The target was a putative quinol monooxygenase from Thermodesulfobacteriota.

Target sequence: MNNNLVFTVQFDIKPEYISIFEKSLLHILNNMSAEDTFVSCYLDKNLSNETRYILYEIWNEPSVEAFIENQGSKEYRTEFNENIDNWTSSEKKVTMLAPVQEWHK

Starting antibody Fv, with each chain numbered sequentially: VH: QVQLVQSGAEVKKPGASVKVSCKASGYSFTDFVMNWVRQAPGQGLEWIGWISGSYGRTKYNEKFKGRVTMTRDTSISTAYMELSRLRSDDTAVYYCATWYFKLESIEYYWGQGTLVTVSS VL: DIQMTQSPSSLSASVGDRVTITCKASQNIYKNLAWFQQKPGKAPKALIYSATSLQSGVPSRFSGSGSGTDFTLTISSLQPEDFATYYCQQGTRGRWTFGQGTKLEIK

In silico complex, binder last:
Amino acid sequence: MNNNLVFTVQFDIKPEYISIFEKSLLHILNNMSAEDTFVSCYLDKNLSNETRYILYEIWNEPSVEAFIENQGSKEYRTEFNENIDNWTSSEKKVTMLAPVQEWHK
Amino acid sequence: QVQLVQSGAEVKKPGASVKVSCKASGYSFTDFVMNWVRQAPGQGLEWIGWISGSYGRTKYNEKFKGRVTMTRDTSISTAYMELSRLRSDDTAVYYCATWYFKLESIEYYWGQGTLVTVSS
Amino acid sequence: DIQMTQSPSSLSASVGDRVTITCKASQNIYKNLAWFQQKPGKAPKALIYSATSLQSGVPSRFSGSGSGTDFTLTISSLQPEDFATYYCQQGTRGRWTFGQGTKLEIK
């Protein structure tokens, strides 16, 4: 667990762009799952606002700066990065997290 | 919908090389990261490595480093795994396999397997 | 590297029995665990993904539980077609790692 980078990303997607957003996001998810530093990702929708997507991401990267440098320019992110501002109804929200404790059944 | 079809069985002598192909159909090859897994007779599953369909990036299990090369040809949606300097304990069924993330599920696709027999 | 330790390595059971197979990861893999069934001469078939999610077309007698490091596959009422070898698999950190397998035989 040591040195894992944990964050959430929230996207509010305009209804007319949901299909292309999901396709582009899945392309990222399918490729990023093979990265050496990728640990886990949870993708959820807000139950009260189904155009709101939330990713909870866990990476074995030493810092947010290292993540941006190592992952931010990956080729499979290009379409998404170029278009996401056009697809969203509000700016994406990134929240950096510090792990405190986990309980497992 | 998605199918992975592998090349046929091979018989090789020690010291030779083998190249197994895996053709994907039914969806875009460029969305896959193709894994290779082998299974010796009576043994478990052993991961060999993967190759990215779109980008050609690879990662190999250290056990095979220096003897394995993975390539792909996107124009025919085909991945290849070549294992060199074969030994008798490389006798196994070799599988290509992938996982494909959808919003509602993760789909797994496996080729039918390619038996490689290494005998003197 | 993450080690996946599966138990038991083999087990005999009767039709109708409840069967439990366990898998332990050497590091936290969250819910990134799949269960596969393999019959002789066939490629593995996915049963469970994301530790607990049943694959489409898989009978509801199969279930998965756990997260973190400890995971369980349960067959609630064993059927004749369930005699096979079962593998757990993790896919984090850029590689696939399999448990050693559990051979389930008819008693």

Every structure and every effect on binding described here came from a prediction model, and none was measured at the bench.

## Mutant 1: heavy Y55D

We began in CDR-H2 with heavy Y55D. The tyrosine had made a hydrogen bond to target H27 and rested against target E75 and Y76. Predicted affinity increased, and this mutant became the current lead.

The aspartate only grazed target E75, but hydrogen bonds appeared elsewhere, from heavy T30 to target N31 through the backbone, and from heavy W99 to target S33. Perhaps removing the ring let the neighboring loops settle more comfortably.

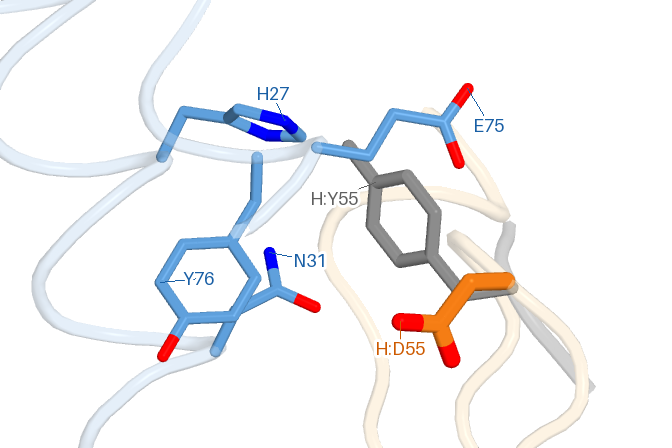
Heavy Y55D with target H27, N31, E75 and Y76, showing the old side chain in gray, the new one in orange and the target residues in blue. Here and below, any dashes link polar atoms that lie close in one sampled model; a bond that most other predictions lack is treated as absent in the text.

## Mutant 2: light Y30R

Next came light Y30R, in CDR-L1. This tyrosine lay against target V39, S40 and I58, largely a strand surface, and both touched and hydrogen-bonded to target E102. The mutant was predicted to bind far worse, so the tyrosine stayed.

The model could not place this complex reliably, which left no new contacts to interpret. A reasonable guess was that a flexible, charged arginine made a poor substitute for a flat ring on a partly hydrophobic patch.

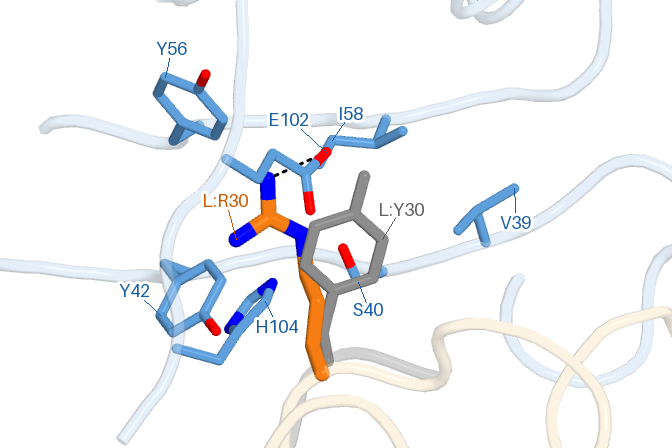
Light Y30R with target V39, S40, Y42, Y56, I58, E102 and H104.

## Mutant 3: heavy L103Y

We then moved to CDR-H3, where heavy L103 leaned on target E22, in a helix. The mutation L103Y was predicted to impair binding and was dropped.

The tyrosine kept target E22 and reached further, to target L43, K45 and Y53. So why did a wider footprint not help? The contacts did not say, though the ring may have been awkward to accommodate there.

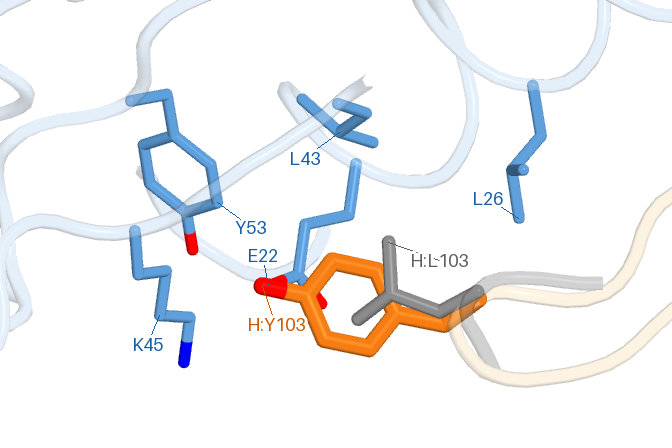
Heavy L103Y with target E22, L26, L43, K45 and Y53.

## Mutant 4: heavy L103A

Heavy L103A made the same leucine, the one beside target E22, much smaller. Predicted affinity decreased sharply, and the current lead kept its leucine.

Alanine hardly reached target E22 or L26, and probably left that face of the helix uncovered. Taken with the tyrosine result, this suggested a site that preferred a medium-sized hydrophobic side chain.

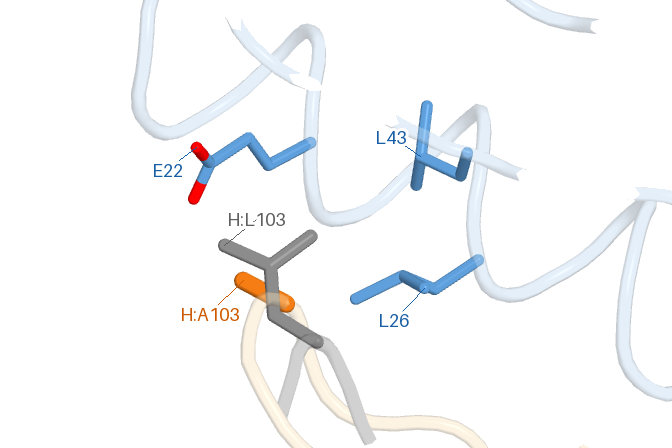
Heavy L103A with target E22, L26 and L43.

## Mutant 5: heavy K59T

Back in CDR-H2, heavy K59 lay along D36, in a target loop, and formed a salt bridge with it. With K59T, the antibody was predicted to bind worse, and the mutation was set aside.

Threonine made no lasting contact with the target, and heavy W99 lost its hydrogen bond to target S33. Light R93 picked up hydrogen bonds to the backbone of target D36 and to target N60, which it also pressed against. Apparently these could not replace a long, positive side chain paired with that aspartate.

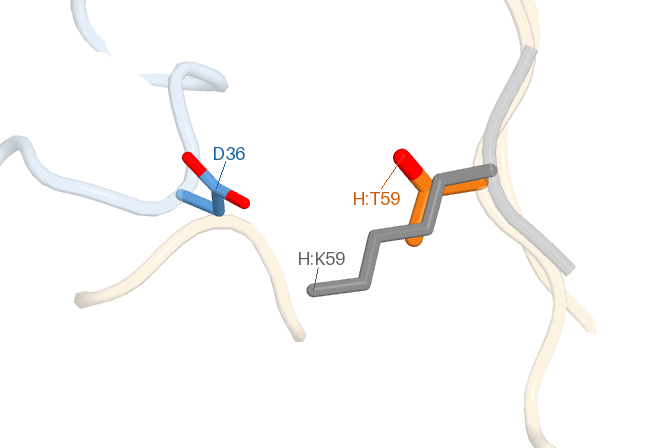
Heavy K59T with target D36.

## Mutant 6: heavy W99S

Heavy W99, in CDR-H3, sat against target S33 and hydrogen-bonded to it. Replacing it with serine, W99S, was predicted to improve binding, and this became the current lead, carrying Y55D with it.

The serine merely brushed target N30, so no new interaction accounted for the gain. One possibility was that the tryptophan had crowded the loop against the helix, at a cost greater than its hydrogen bond repaid.

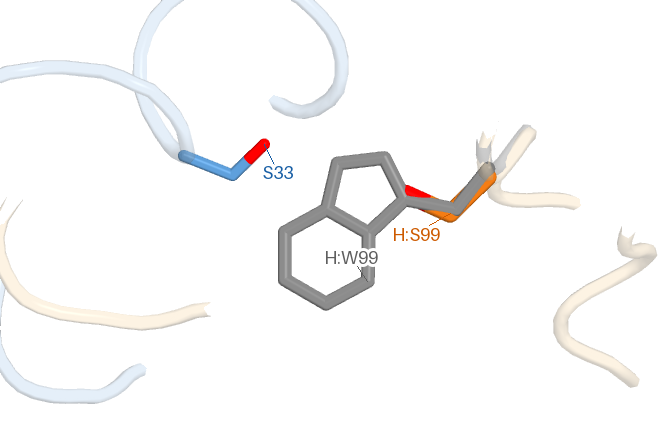
Heavy W99S with target S33.

## Mutant 7: light Y30R

Light Y30R then came up again, this time alongside heavy Y55D and W99S. As before, the tyrosine covered target V39, S40, I58 and E102, and hydrogen-bonded to the glutamate. Once more there was a large decrease in predicted affinity, and the current lead stood.

This time we had a structure to read. Arginine formed a salt bridge with target E102 and still touched target I58, while light S67 came to rest on target H104. But the arginine gave up target V39 and S40, light N32 lost its hydrogen bond to target S40, and light T92 lost its bonds to the backbone of target F38 and V39. The ring seemed to hold a whole network in position, which a salt bridge could not do.

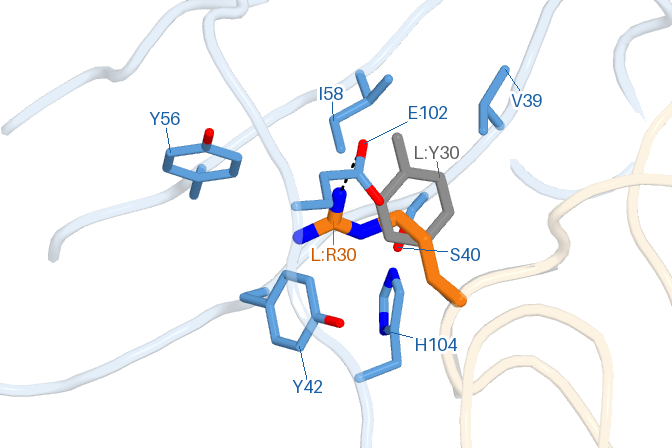
Light Y30R with target V39, S40, Y42, Y56, I58, E102 and H104.

## Mutant 8: heavy F32L and Y100Q

This mutant combined heavy F32L, in CDR-H1, with heavy Y100Q, in CDR-H3. The phenylalanine had no consistent contact with the target, while the tyrosine rested on target N30. Together they were predicted to bind better, and both entered the current lead.

Heavy L32 now lay against target N30, heavy Q100 only skimmed it, and heavy D31 gained a backbone hydrogen bond to target N31. Shedding the rings may have let CDR-H1 approach the helix more closely. Neither mutation was tested alone, so the credit belonged to the pair.

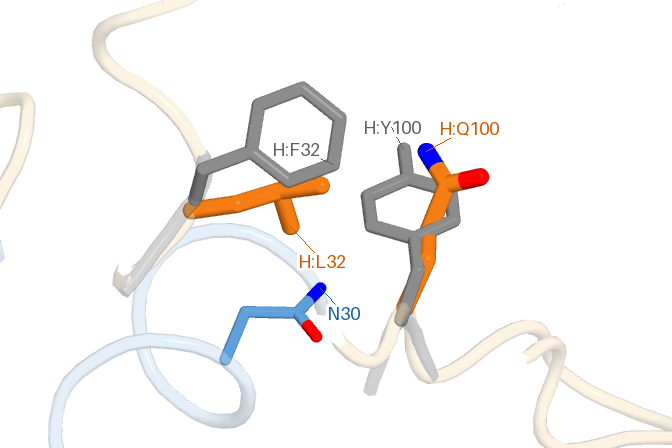
Heavy F32L and Y100Q with target N30.

## Mutant 9: heavy F101L

Next door, heavy F101 covered target L29, N30 and S33, and made a backbone hydrogen bond to target N30. F101L left predicted affinity essentially unchanged, and the current lead retained phenylalanine.

Leucine preserved the contacts with target L29 and N30, and the backbone bond, but lost target S33. That suggested a hydrophobic side chain was enough here, aromatic or not.

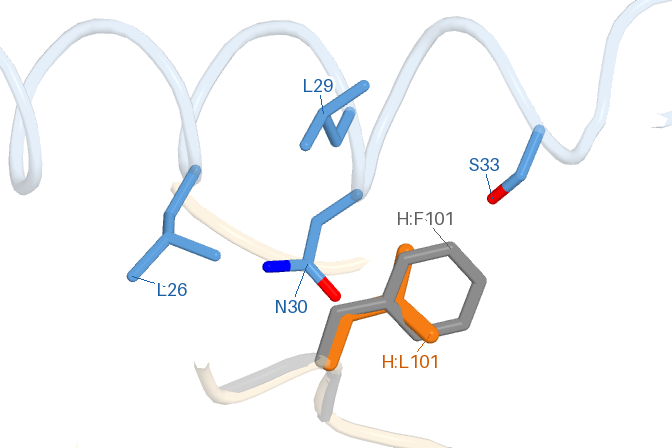
Heavy F101L with target L26, L29, N30 and S33.

## Mutant 10: heavy L32D and F101I

Heavy L32D and F101I arrived together. The leucine had touched target N30, and the phenylalanine target L29, N30 and S33. Predicted affinity decreased, and neither mutation was kept.

Aspartate still met target N30, and isoleucine made the same contacts that leucine had made at position 101, including the backbone bond. The cost might have come from partly burying a charge at position 32, or from the branched shape of isoleucine. This mutant could not separate the two.

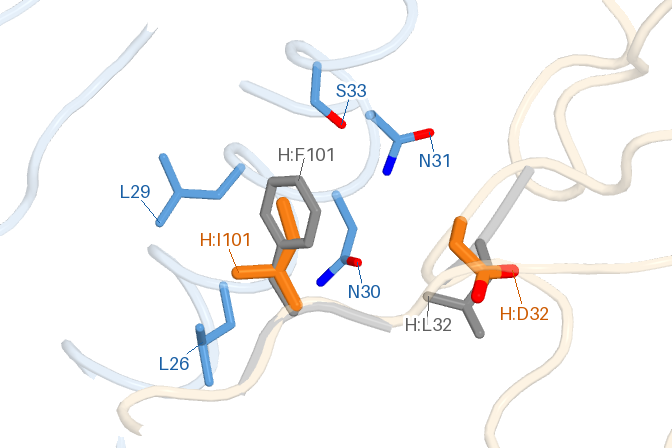
Heavy L32D and F101I with target L26, L29, N30, N31 and S33.

## Mutant 11: light R93P

In CDR-L3, light R93 formed a backbone-to-backbone hydrogen bond with target F38. The mutation R93P was predicted to impair binding, so it went no further.

Proline made only glancing contact with target E35, D36 and F38. Its neighbors suffered too: light T92 lost its bond to the backbone of target F38, and light G94 its bond to that of target E35. Proline has no amide hydrogen and restricts the main chain, so it probably disrupted the pairing of these loops.

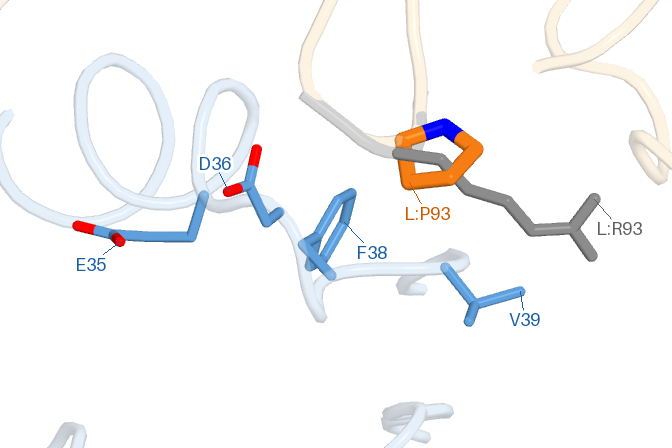
Light R93P with target E35, D36, F38 and V39.

## Mutant 12: light T92S and R93T

Staying in that loop, we had light T92S with R93T. The original threonine hydrogen-bonded to the backbone of target F38 and V39, and the arginine paired its main chain with target F38. This mutant was predicted to bind worse, and the current lead was unchanged.

Light T93 kept the main-chain bond, but light S92 held only target V39. Heavy D55 also ended up near the like charge of target E75. A looser hold on the target backbone or that repulsion could have contributed, and neither mutation could be blamed alone.

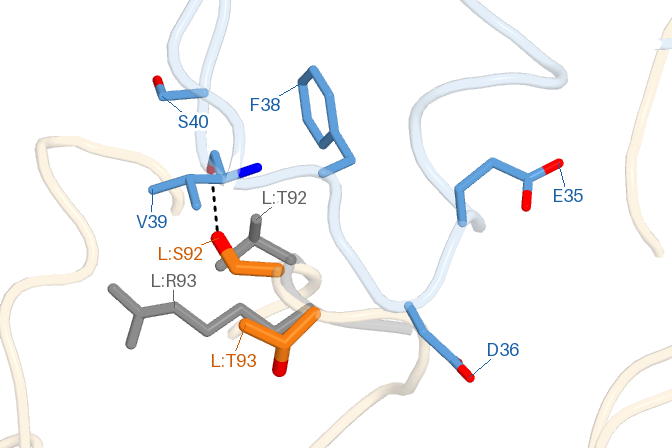
Light T92S and R93T with target E35, D36, F38, V39 and S40.

## Mutant 13: heavy D31L

Heavy D31, in CDR-H1, hydrogen-bonded to target H27 and, through the backbone, to target N31. With D31L, predicted affinity stayed about level, and the aspartate remained.

Leucine kept the backbone bond and lay against target H27. Nonpolar contact with the histidine ring appeared to be a fair exchange for the hydrogen bond.

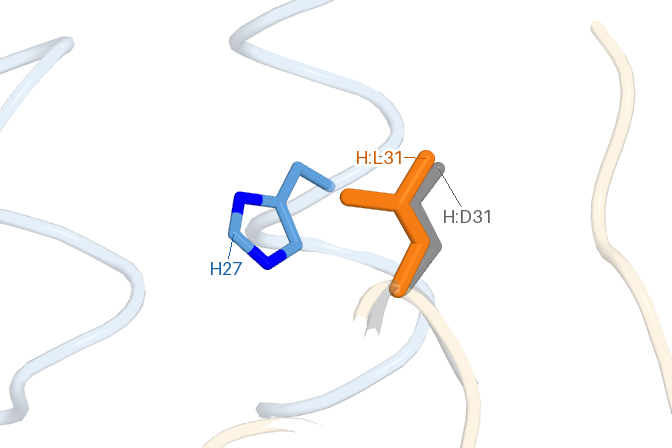
Heavy D31L with target H27.

## Mutant 14: heavy F101N

Heavy F101N put a polar side chain where the ring had covered target L29, N30 and S33. Predicted affinity decreased, and the mutation was not adopted.

Asparagine kept the backbone bond and contact with target N30, and even added a hydrogen bond to it, but lost target L29 and S33. Since leucine had given up target S33 without penalty, the likelier cost was leaving the hydrophobic target L29 uncovered.

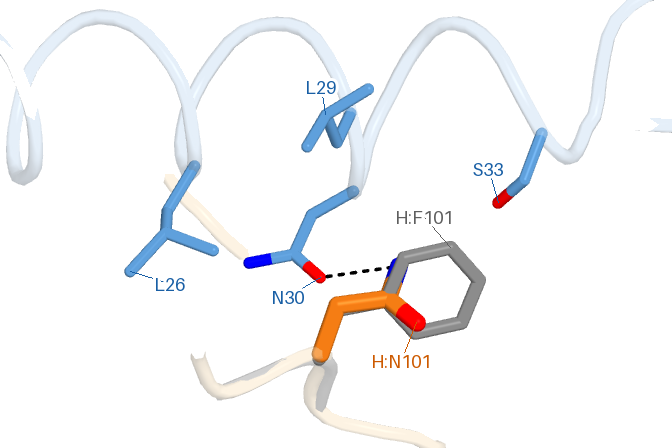
Heavy F101N with target L26, L29, N30 and S33.

## Mutant 15: heavy L103I and light G94N

Here heavy L103I was paired with light G94N. The leucine rested on target E22 and L26, and the glycine made a backbone-to-backbone hydrogen bond with target E35. The combination was predicted to bind much worse and was discarded.

Isoleucine touched the same residues as leucine. Asparagine lost the bond to target E35, and instead touched and hydrogen-bonded to target D36. Glycine may have allowed a loop shape that asparagine could not match, although a poorer fit of isoleucine could not be excluded.

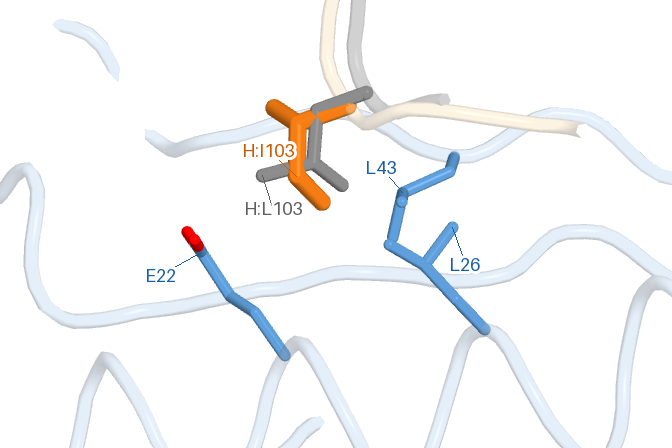
Heavy L103I with target E22, L26 and L43.

## The final design

The best design was mutant 8, carrying heavy F32L, Y55D, W99S and Y100Q. It was predicted to bind far better than the starting antibody, and its interface was modelled with confidence.

Final sequence: VH: QVQLVQSGAEVKKPGASVKVSCKASGYSFTDLVMNWVRQAPGQGLEWIGWISGSDGRTKYNEKFKGRVTMTRDTSISTAYMELSRLRSDDTAVYYCATSQFKLESIEYYWGQGTLVTVSS VL: DIQMTQSPSSLSASVGDRVTITCKASQNIYKNLAWFQQKPGKAPKALIYSATSLQSGVPSRFSGSGSGTDFTLTISSLQPEDFATYYCQQGTRGRWTFGQGTKLEIK

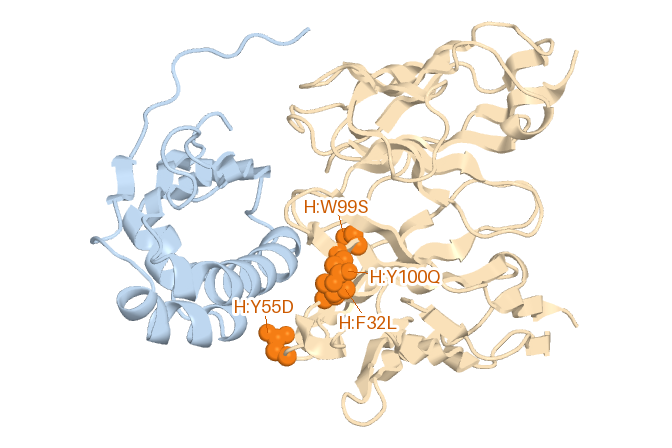
The whole final complex, with the target in pale blue, the antibody in pale orange and the side chains that differ from the start as orange spheres.

So what did this target want? On the heavy chain, the predictions favored hydrophobic cover for its helix: phenylalanine or leucine at 101 over target L29 and N30, and leucine at 103 over target E22 and L26. They favored lysine at 59 opposite target D36, and accepted aspartate or leucine at 31. Around these anchors they preferred smaller side chains to the original aromatics at 55, at 99, and at 32 and 100 as a pair.

On the light chain, they favored tyrosine at 30 over the target V39 patch, and T92, R93 and G94 holding the backbone of the target stretch from E35 to V39. The choices to avoid were arginine at light 30, proline at light 93, threonine at heavy 59, asparagine at heavy 101, and alanine or tyrosine at heavy 103. In these predictions, a new hydrogen bond or salt bridge did not make up for losing a well-fitted anchor.